# Side-chain swaps in an antibody Fv against an ADP-ribosyl-(dinitrogen reductase) hydrolase

The target was a protein from Enterobacterales annotated as ADP-ribosyl-(dinitrogen reductase) hydrolase, and the sequence used may be a single domain of it.

Target sequence: MTIVISKEIEEKLRTKHQVTNKEVYECLANCKGNLLIDNREQHRTNPPTNWIIAETNRRRELKVCFMIIDGDIHIKSAFEPNEKEQKIYAQHGKKTT

Starting Fv: VH: EVKLLESGPGLVQPSQTLSLTCTVSGFSLTSYGVSWVRQPPGKGLEWIAAIWYDGDTYYNSALKSRLSINRDTSKSQVFLKMNSLQTEDTAIYFCTREDLYDTLDYWGPGTMVTVSS VL: DIQMTQSPPSLSASLGDKVTITCQASQDIFAVLAWYQQKPGKAPRQLIRYASSLLLGTPSRFSGSGSGRDFSFSISNVASEDIASYYCLQDWSGYTFGAGTKLEIK

Predicted structure:
Amino acid sequence: MTIVISKEIEEKLRTKHQVTNKEVYECLANCKGNLLIDNREQHRTNPPTNWIIAETNRRRELKVCFMIIDGDIHIKSAFEPNEKEQKIYAQHGKKTT
Amino acid sequence: EVKLLESGPGLVQPSQTLSLTCTVSGFSLTSYGVSWVRQPPGKGLEWIAAIWYDGDTYYNSALKSRLSINRDTSKSQVFLKMNSLQTEDTAIYFCTREDLYDTLDYWGPGTMVTVSS
Amino acid sequence: DIQMTQSPPSLSASLGDKVTITCQASQDIFAVLAWYQQKPGKAPRQLIRYASSLLLGTPSRFSGSGSGRDFSFSISNVASEDIASYYCLQDWSGYTFGAGTKLEIK
């Protein structure tokens, strides 16, 4: 499983969200919860867009959005989640023991 | 303009303590980290230590027991101390800026340290 | 600690050749790897970040690829100004340089 961050996405993360590729890798490595799928009709994609909320190694909380294509994780965005997204992930994304 | 400049003693004897200073300009030490990297004559690069923008310190595990890195943000200076010098510590010592996006993006010209009797 | 195994230790190339240098990490470092050029008597200069992203001012004949543990760096159309030593650097966990590759032009 390879994590793919295109040059276009890297630039978007840096300039729009002040997020580094390393922070995205850290979130994916630190993730303890389940993937959630964006099922909203206006934003539905094929393949579906998945997202997580996780912390970087320096405790910055990020929402990471990605697609799984041929077994690889293709990053689409990453940014600090809003309060509603944090609540949704807390309710639906956590793994059961 | 971003600049870094190393200063140190040049020649030191075995068992002594090395003290190096990196003086920076064109950026704040509260916004960027600084690393020290050394290079023995004719050999490759070896990372030694870093102090990050928030003051956290990191050390090469093989050298950690002999190293101390500190800074004075008001003077734009970073200090490296290395105890118990040996002849294999002879090297050019560089300081370099750590940027969140580009690791070790600006480098000083380096200062030669010779450890000899 | 993460070790970086860089190959080869030296290369001899003709002008216009393509050369390739490799680095292998002792563990998964994702793509958190940079490439540096050091010309004789000078401080190193970063060419590539995140395995494949060229820094501003890096000529397009330089390229990098890889993720996980295996990484490549290539110079197409080698020029005389490319005489240098080249190093990979991982900074996923700590900082580890490869041993370096010296490029000579015959």

The site centered on a helical stretch of the target bearing N21, K22, Y25, E26 and A29. Around it lay the helix residues K7, E10 and R14, the strand residues T2, I3 and R60, and the loop residues I5, S6, Q18, V19, T20 and R58.

Binder residues carry the prefix VH or VL, and all others belong to the target. Numbering is sequential along each chain and follows no antibody scheme. Nothing here was made or tested: all structures and binding effects were computed. Each design was built on the current lead, initially the starting Fv, and compared with it.

## 1. VH D54Y

VH D54, in CDR-H2, formed a salt bridge with R58 before its swap to tyrosine. The bottom line was much poorer predicted binding.

The variant could not be placed reliably on the target. Losing the charge pair, or fitting a bulky ring into its place, may have been responsible. The starting Fv remained the lead.

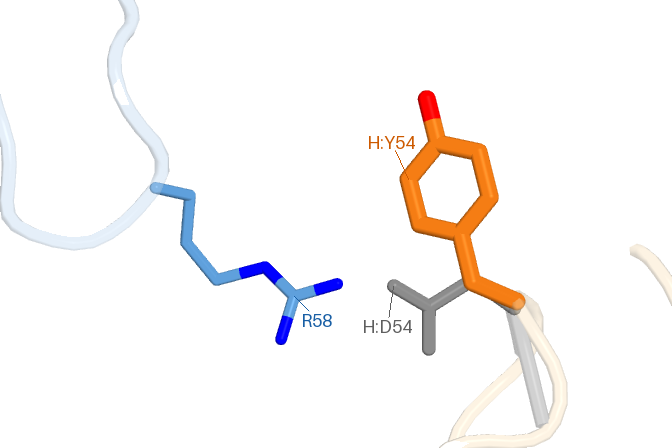
VH D54Y laid onto the earlier pose near R58, with the old side chain gray, the new one orange and target residues blue. These views use one predicted model apiece and draw its polar contacts as dashes; a bond that most other predictions lack is treated as absent in the text.

## 2. VL S53R

VL S53, in CDR-L2, made a hydrogen bond to E10 and was changed to arginine. Predicted affinity following the swap turned out higher.

The arginine formed a salt bridge with E10, lay against K7 and hydrogen-bonded to the backbone of I5. Its length and positive charge probably let it pair with the acid while reaching groups that serine could not. This design became the current lead.

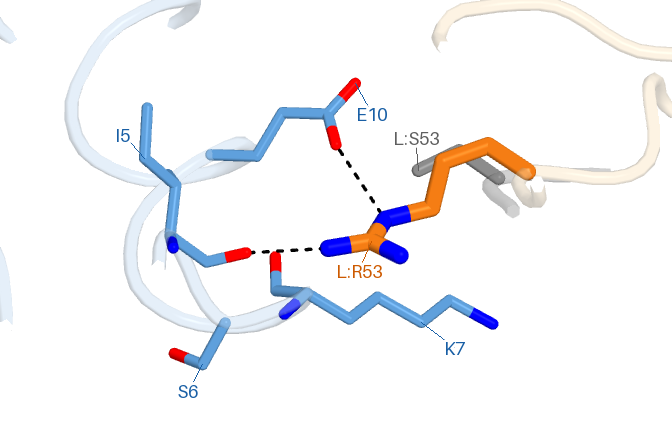
VL S53R with I5, S6, K7 and E10.

## 3. VH Y101L and VL R53Y

VH Y101, in CDR-H3, rested against R14 and T20, while VL R53 engaged I5, K7 and E10. Applied to the current lead, VH Y101L with VL R53Y strongly disfavored binding in the prediction.

No dependable complex emerged. The pair removed an aromatic surface on one chain and a charge partner for E10 on the other, so the blame could not be assigned. Neither swap was kept.

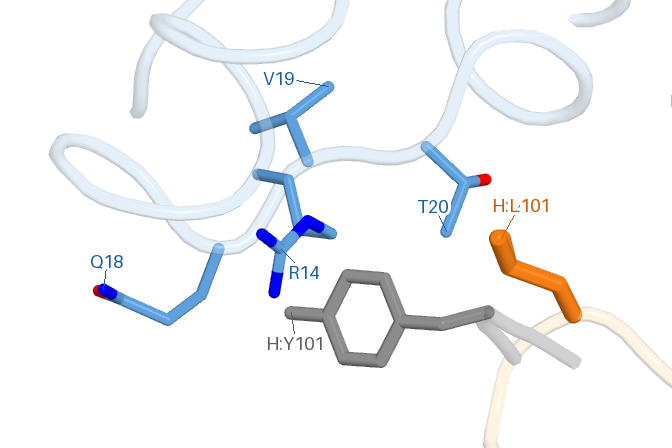
VH Y101L laid onto the earlier pose, with R14, Q18, V19 and T20.

## 4. VL D91E

VL D91, in CDR-L3, hydrogen-bonded to K22 through its own backbone, and the swap lengthened its side chain by one methylene. The variant seemed, by computation, to bind far less strongly than the current lead.

Its position on the target was uncertain. The contacts did not explain this, since glutamate keeps both the charge and the backbone groups. The swap was dropped.

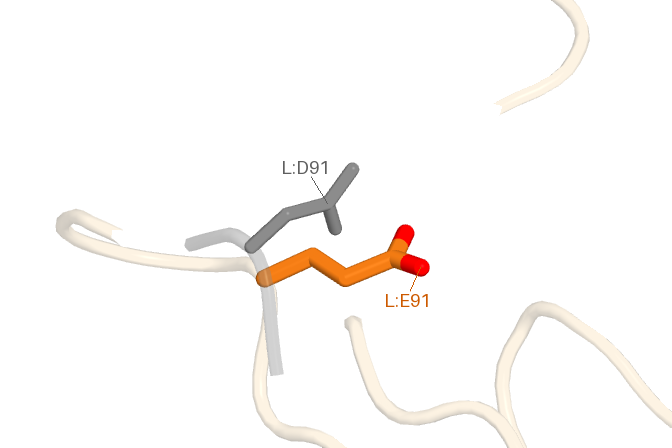
VL D91E, with no target residue near enough to be drawn.

## 5. VH L100K

VH L100, in CDR-H3, only grazed T20 before being replaced by lysine. The bottom line was greatly improved predicted binding.

The lysine lay along T20, hydrogen-bonded to the backbone of Q18 and formed a salt bridge with E23. A long chain ending in an amine apparently suited this polar patch better than leucine, even with the like charge of R60 nearby. The design became the current lead.

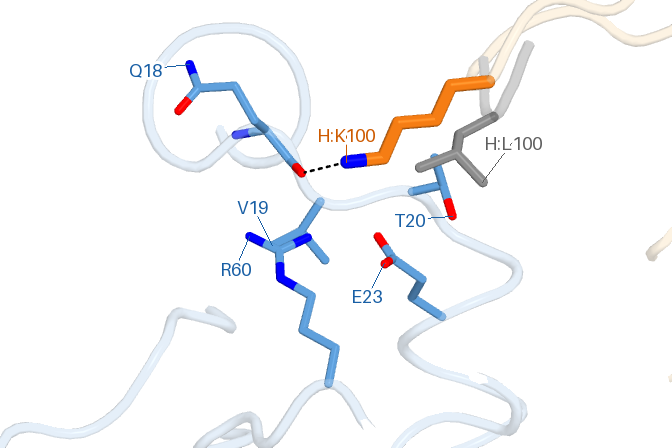
VH L100K with Q18, V19, T20, E23 and R60.

## 6. VH W52Y

VH W52, in CDR-H2, lay against R58 and was exchanged for the smaller aromatic tyrosine. Computed affinity turned out essentially unchanged.

Tyrosine kept the contact with R58. Aromatic faces pair well with arginine, and either ring appeared adequate in this background. The lead retained tryptophan.

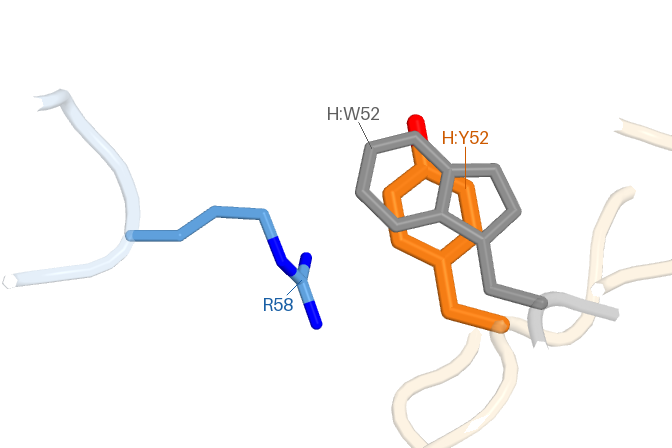
VH W52Y beside R58.

## 7. VH D56V

VH D56, also in CDR-H2, formed a salt bridge of its own with R58. Applied to the current lead, the swap to valine was predicted to be roughly binding-neutral.

Valine made only glancing contact with R58. The lost bridge seemed dispensable, perhaps because VH D54 already supplied a counter-charge. The swap was not adopted from this design.

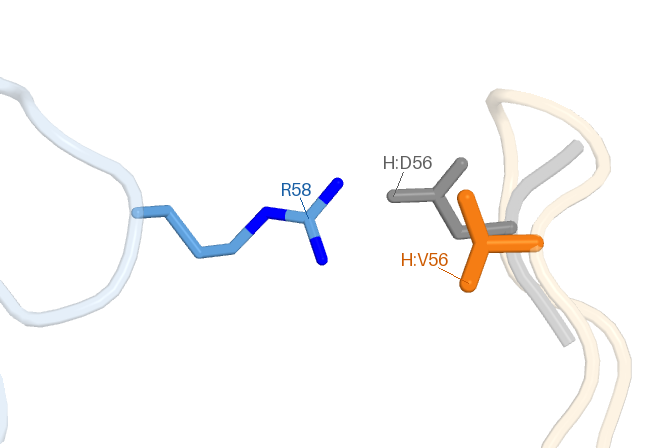
VH D56V beside R58.

## 8. VL R53S

VL R53 bonded to the I5 backbone, lay against K7 and E10, and paired with the charge of E10. It was returned to the original serine. In the model, this variant seemed to bind less strongly than the current lead.

Serine recovered only its hydrogen bond to E10. The result mirrored design 2 and suggested that arginine's reach and charge still mattered with VH K100 present. Arginine stayed.

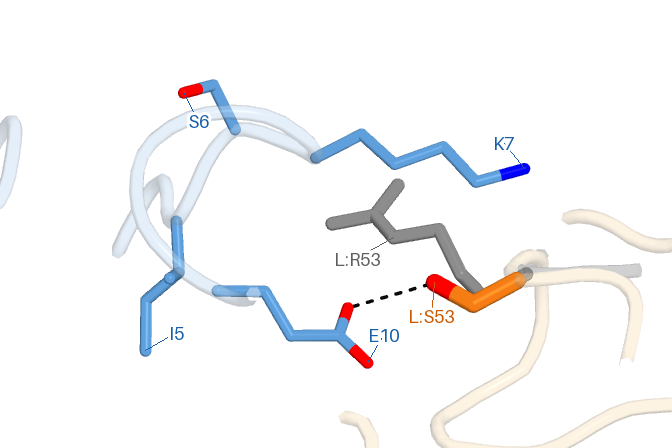
VL R53S with I5, S6, K7 and E10.

## 9. VL W92M

VL W92, in CDR-L3, covered K22, Y25, E26 and A29 before its swap to methionine. The bottom line was poorer predicted binding.

Methionine still met Y25 and E26 but no longer reached K22 or A29. A narrow, flexible chain probably could not span successive helical turns as the broad indole did. Tryptophan was retained.

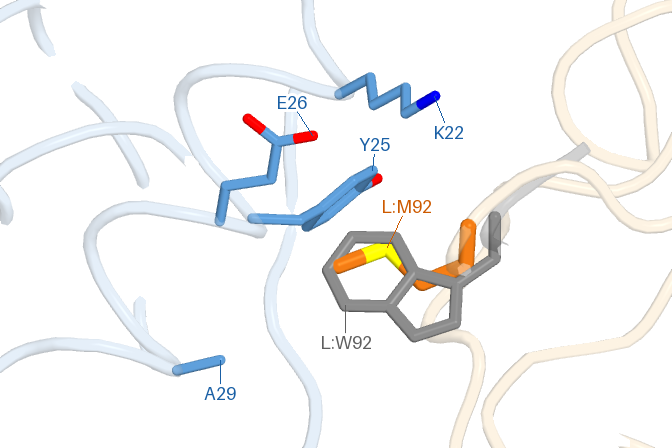
VL W92M with K22, Y25, E26 and A29.

## 10. VL R53E

This swap reversed the charge of VL R53, the residue contacting I5, K7 and E10. Predicted affinity turned out far lower.

The model found no trustworthy binding arrangement. Glutamate would put a negative charge beside E10, and that repulsion could explain why it fared worse than neutral serine. The lead was unchanged.

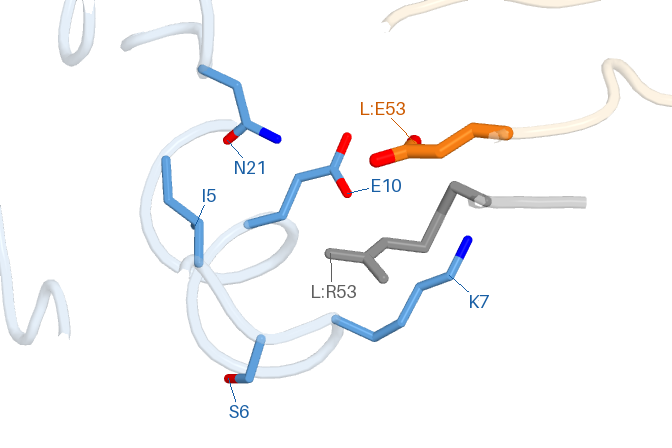
VL R53E with I5, S6, K7, E10 and N21.

## 11. VH Y101E and VL A31I

VH Y101 lay against R14 and T20, and VL A31, in CDR-L1, sat against Y25. Applied together to the current lead, VH Y101E and VL A31I were computed to disfavor binding heavily.

The Fv again lacked a well-defined placement. Glutamate might have paired with R14 but gave up the ring, while isoleucine may have crowded Y25. Neither swap was tried alone, and both were discarded.

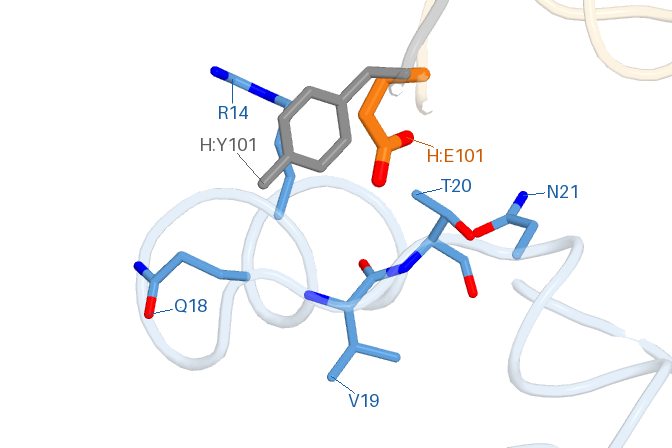
VH Y101E laid onto the earlier pose, with R14, Q18, V19, T20 and N21.

## 12. VH D56V and VL D91Y

Two aspartates were replaced: VH D56, which formed a salt bridge with R58, and VL D91, whose backbone bonded to K22. The variant seemed, in the prediction, to bind more strongly than the current lead.

VH V56 only brushed R58. VL Y91 kept the backbone hydrogen bond to K22, and neighboring VL W92 gained one to the same lysine. Because VH D56V alone had been neutral on this lead, the gain probably came from VL D91Y, alone or in combination.

Tyrosine may have settled CDR-L3 into a better shape around K22. Its success also argued against simple bulk as the problem with glutamate in design 4. Both swaps were carried into the new lead.

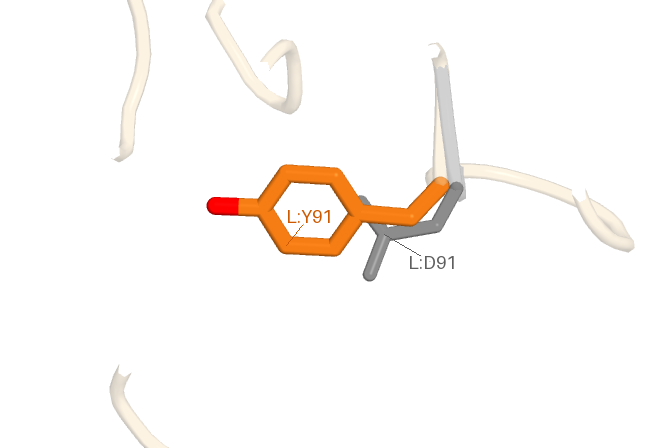
VL D91Y, with no target residue close enough to appear.

## 13. VH W52Y

VH W52 still lay against R58, and the tyrosine swap was repeated on the new lead. The bottom line this time was poorer predicted binding.

Tyrosine still met R58, but VH Y58 lost its hydrogen bond to that arginine. VH K100 no longer sat against T20 or near R60, while VH D102 gained a salt bridge with K22. These changes suggested a shift in how VH was seated. A swap tolerated in design 6 may have become costly once the aspartates were replaced, and it was not kept.

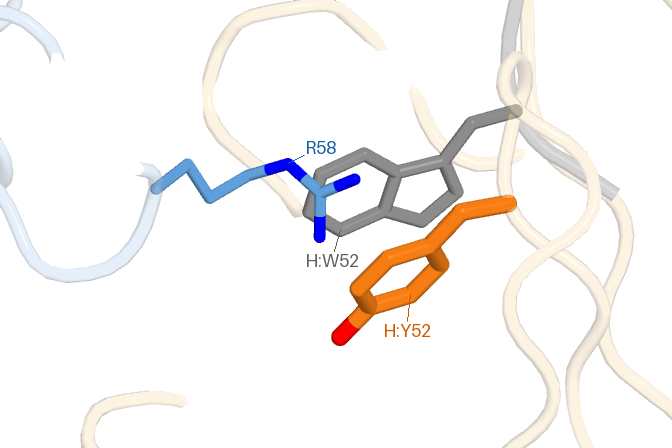
VH W52Y next to R58.

## 14. VH W52Y and VH D99N

The swap of VH W52, beside R58, was combined with VH D99N at a CDR-H3 position that had no consistent target contact. Computed affinity following the pair turned out about the same as the current lead's.

VH Y52 made only slight contact with R58, VH Y58 again lost its hydrogen bond, and VH N99 found no stable partner on the target. Comparison with design 13 hinted that VH D99N offset the cost of tyrosine, but the contacts did not show how. Neither swap was adopted.

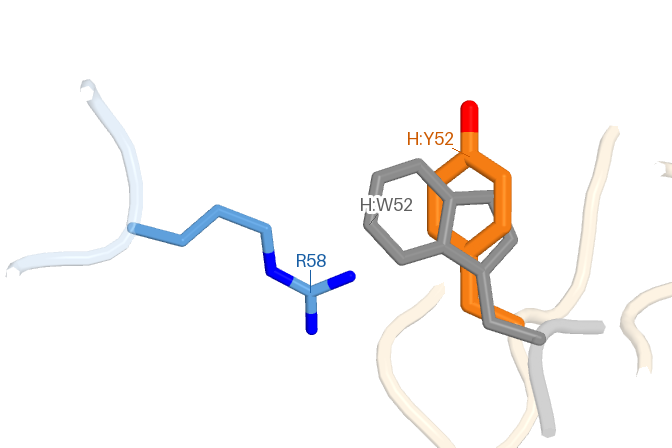
VH W52Y, from the double swap, near R58.

## 15. VH K100T

In the current lead, VH K100 lay along T20 and near R60, though its earlier bonds to Q18 and E23 were no longer evident. Applied to this lead, the swap to threonine was predicted to disfavor binding strongly.

Threonine scarcely reached T20, and the hydrogen bond from VH Y58 to R58 disappeared. Leucine had also made little contact here, so lysine's reach, perhaps with its charge, seemed to matter more than relief from R60. Lysine stayed.

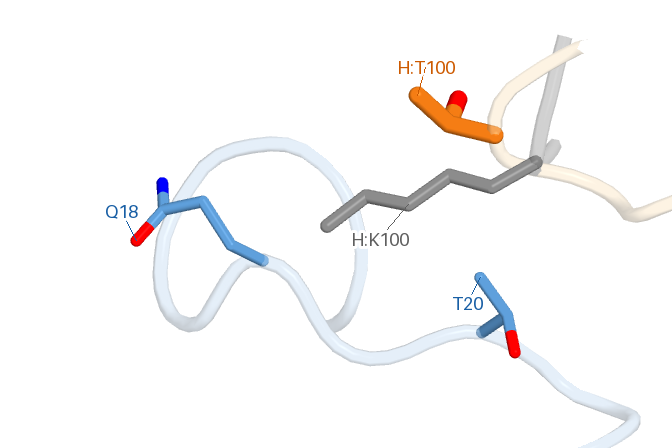
VH K100T with Q18 and T20.

## The final design

The best design overall was design 12, carrying VH D56V, VH L100K, VL S53R and VL D91Y. Its interface was modelled with confidence, and its predicted binding was far better than that of the starting Fv.

Final Fv: VH: EVKLLESGPGLVQPSQTLSLTCTVSGFSLTSYGVSWVRQPPGKGLEWIAAIWYDGVTYYNSALKSRLSINRDTSKSQVFLKMNSLQTEDTAIYFCTREDKYDTLDYWGPGTMVTVSS VL: DIQMTQSPPSLSASLGDKVTITCQASQDIFAVLAWYQQKPGKAPRQLIRYASRLLLGTPSRFSGSGSGRDFSFSISNVASEDIASYYCLQYWSGYTFGAGTKLEIK

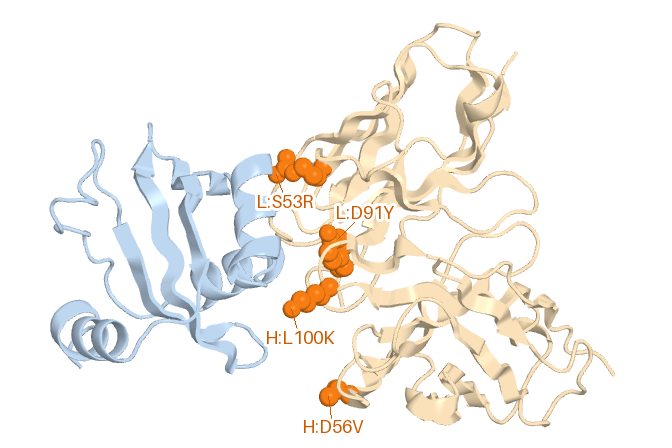
The final complex, with the target pale blue, the binder pale orange and the side chains that differ from the start as orange spheres.

## What this target wanted from a binder

The predictions favored long, positively charged side chains at two positions: VH K100 along T20, and VL R53 reaching I5, K7 and E10. Shorter residues did worse at both, and an acid facing E10 was especially unfavorable.

On the central helix, they favored the broad ring of VL W92 over methionine. At VL 91, tyrosine appeared preferable and glutamate was one to avoid, although the direct bond to K22 came from the backbone. VL F30, VL V32 and VL Y50 also contacted this helix, and framework residue VL R49 paired with E10, but none was varied.

Around R58, the predictions favored keeping the acid at VH D54, with VH W52 as the safer ring and VH Y58 supplying a hydrogen bond. The acid at VH 56 was expendable. The ring of VH Y101 and the small VL A31 also looked prudent to keep, though they were changed only in double swaps and their individual importance remained uncertain.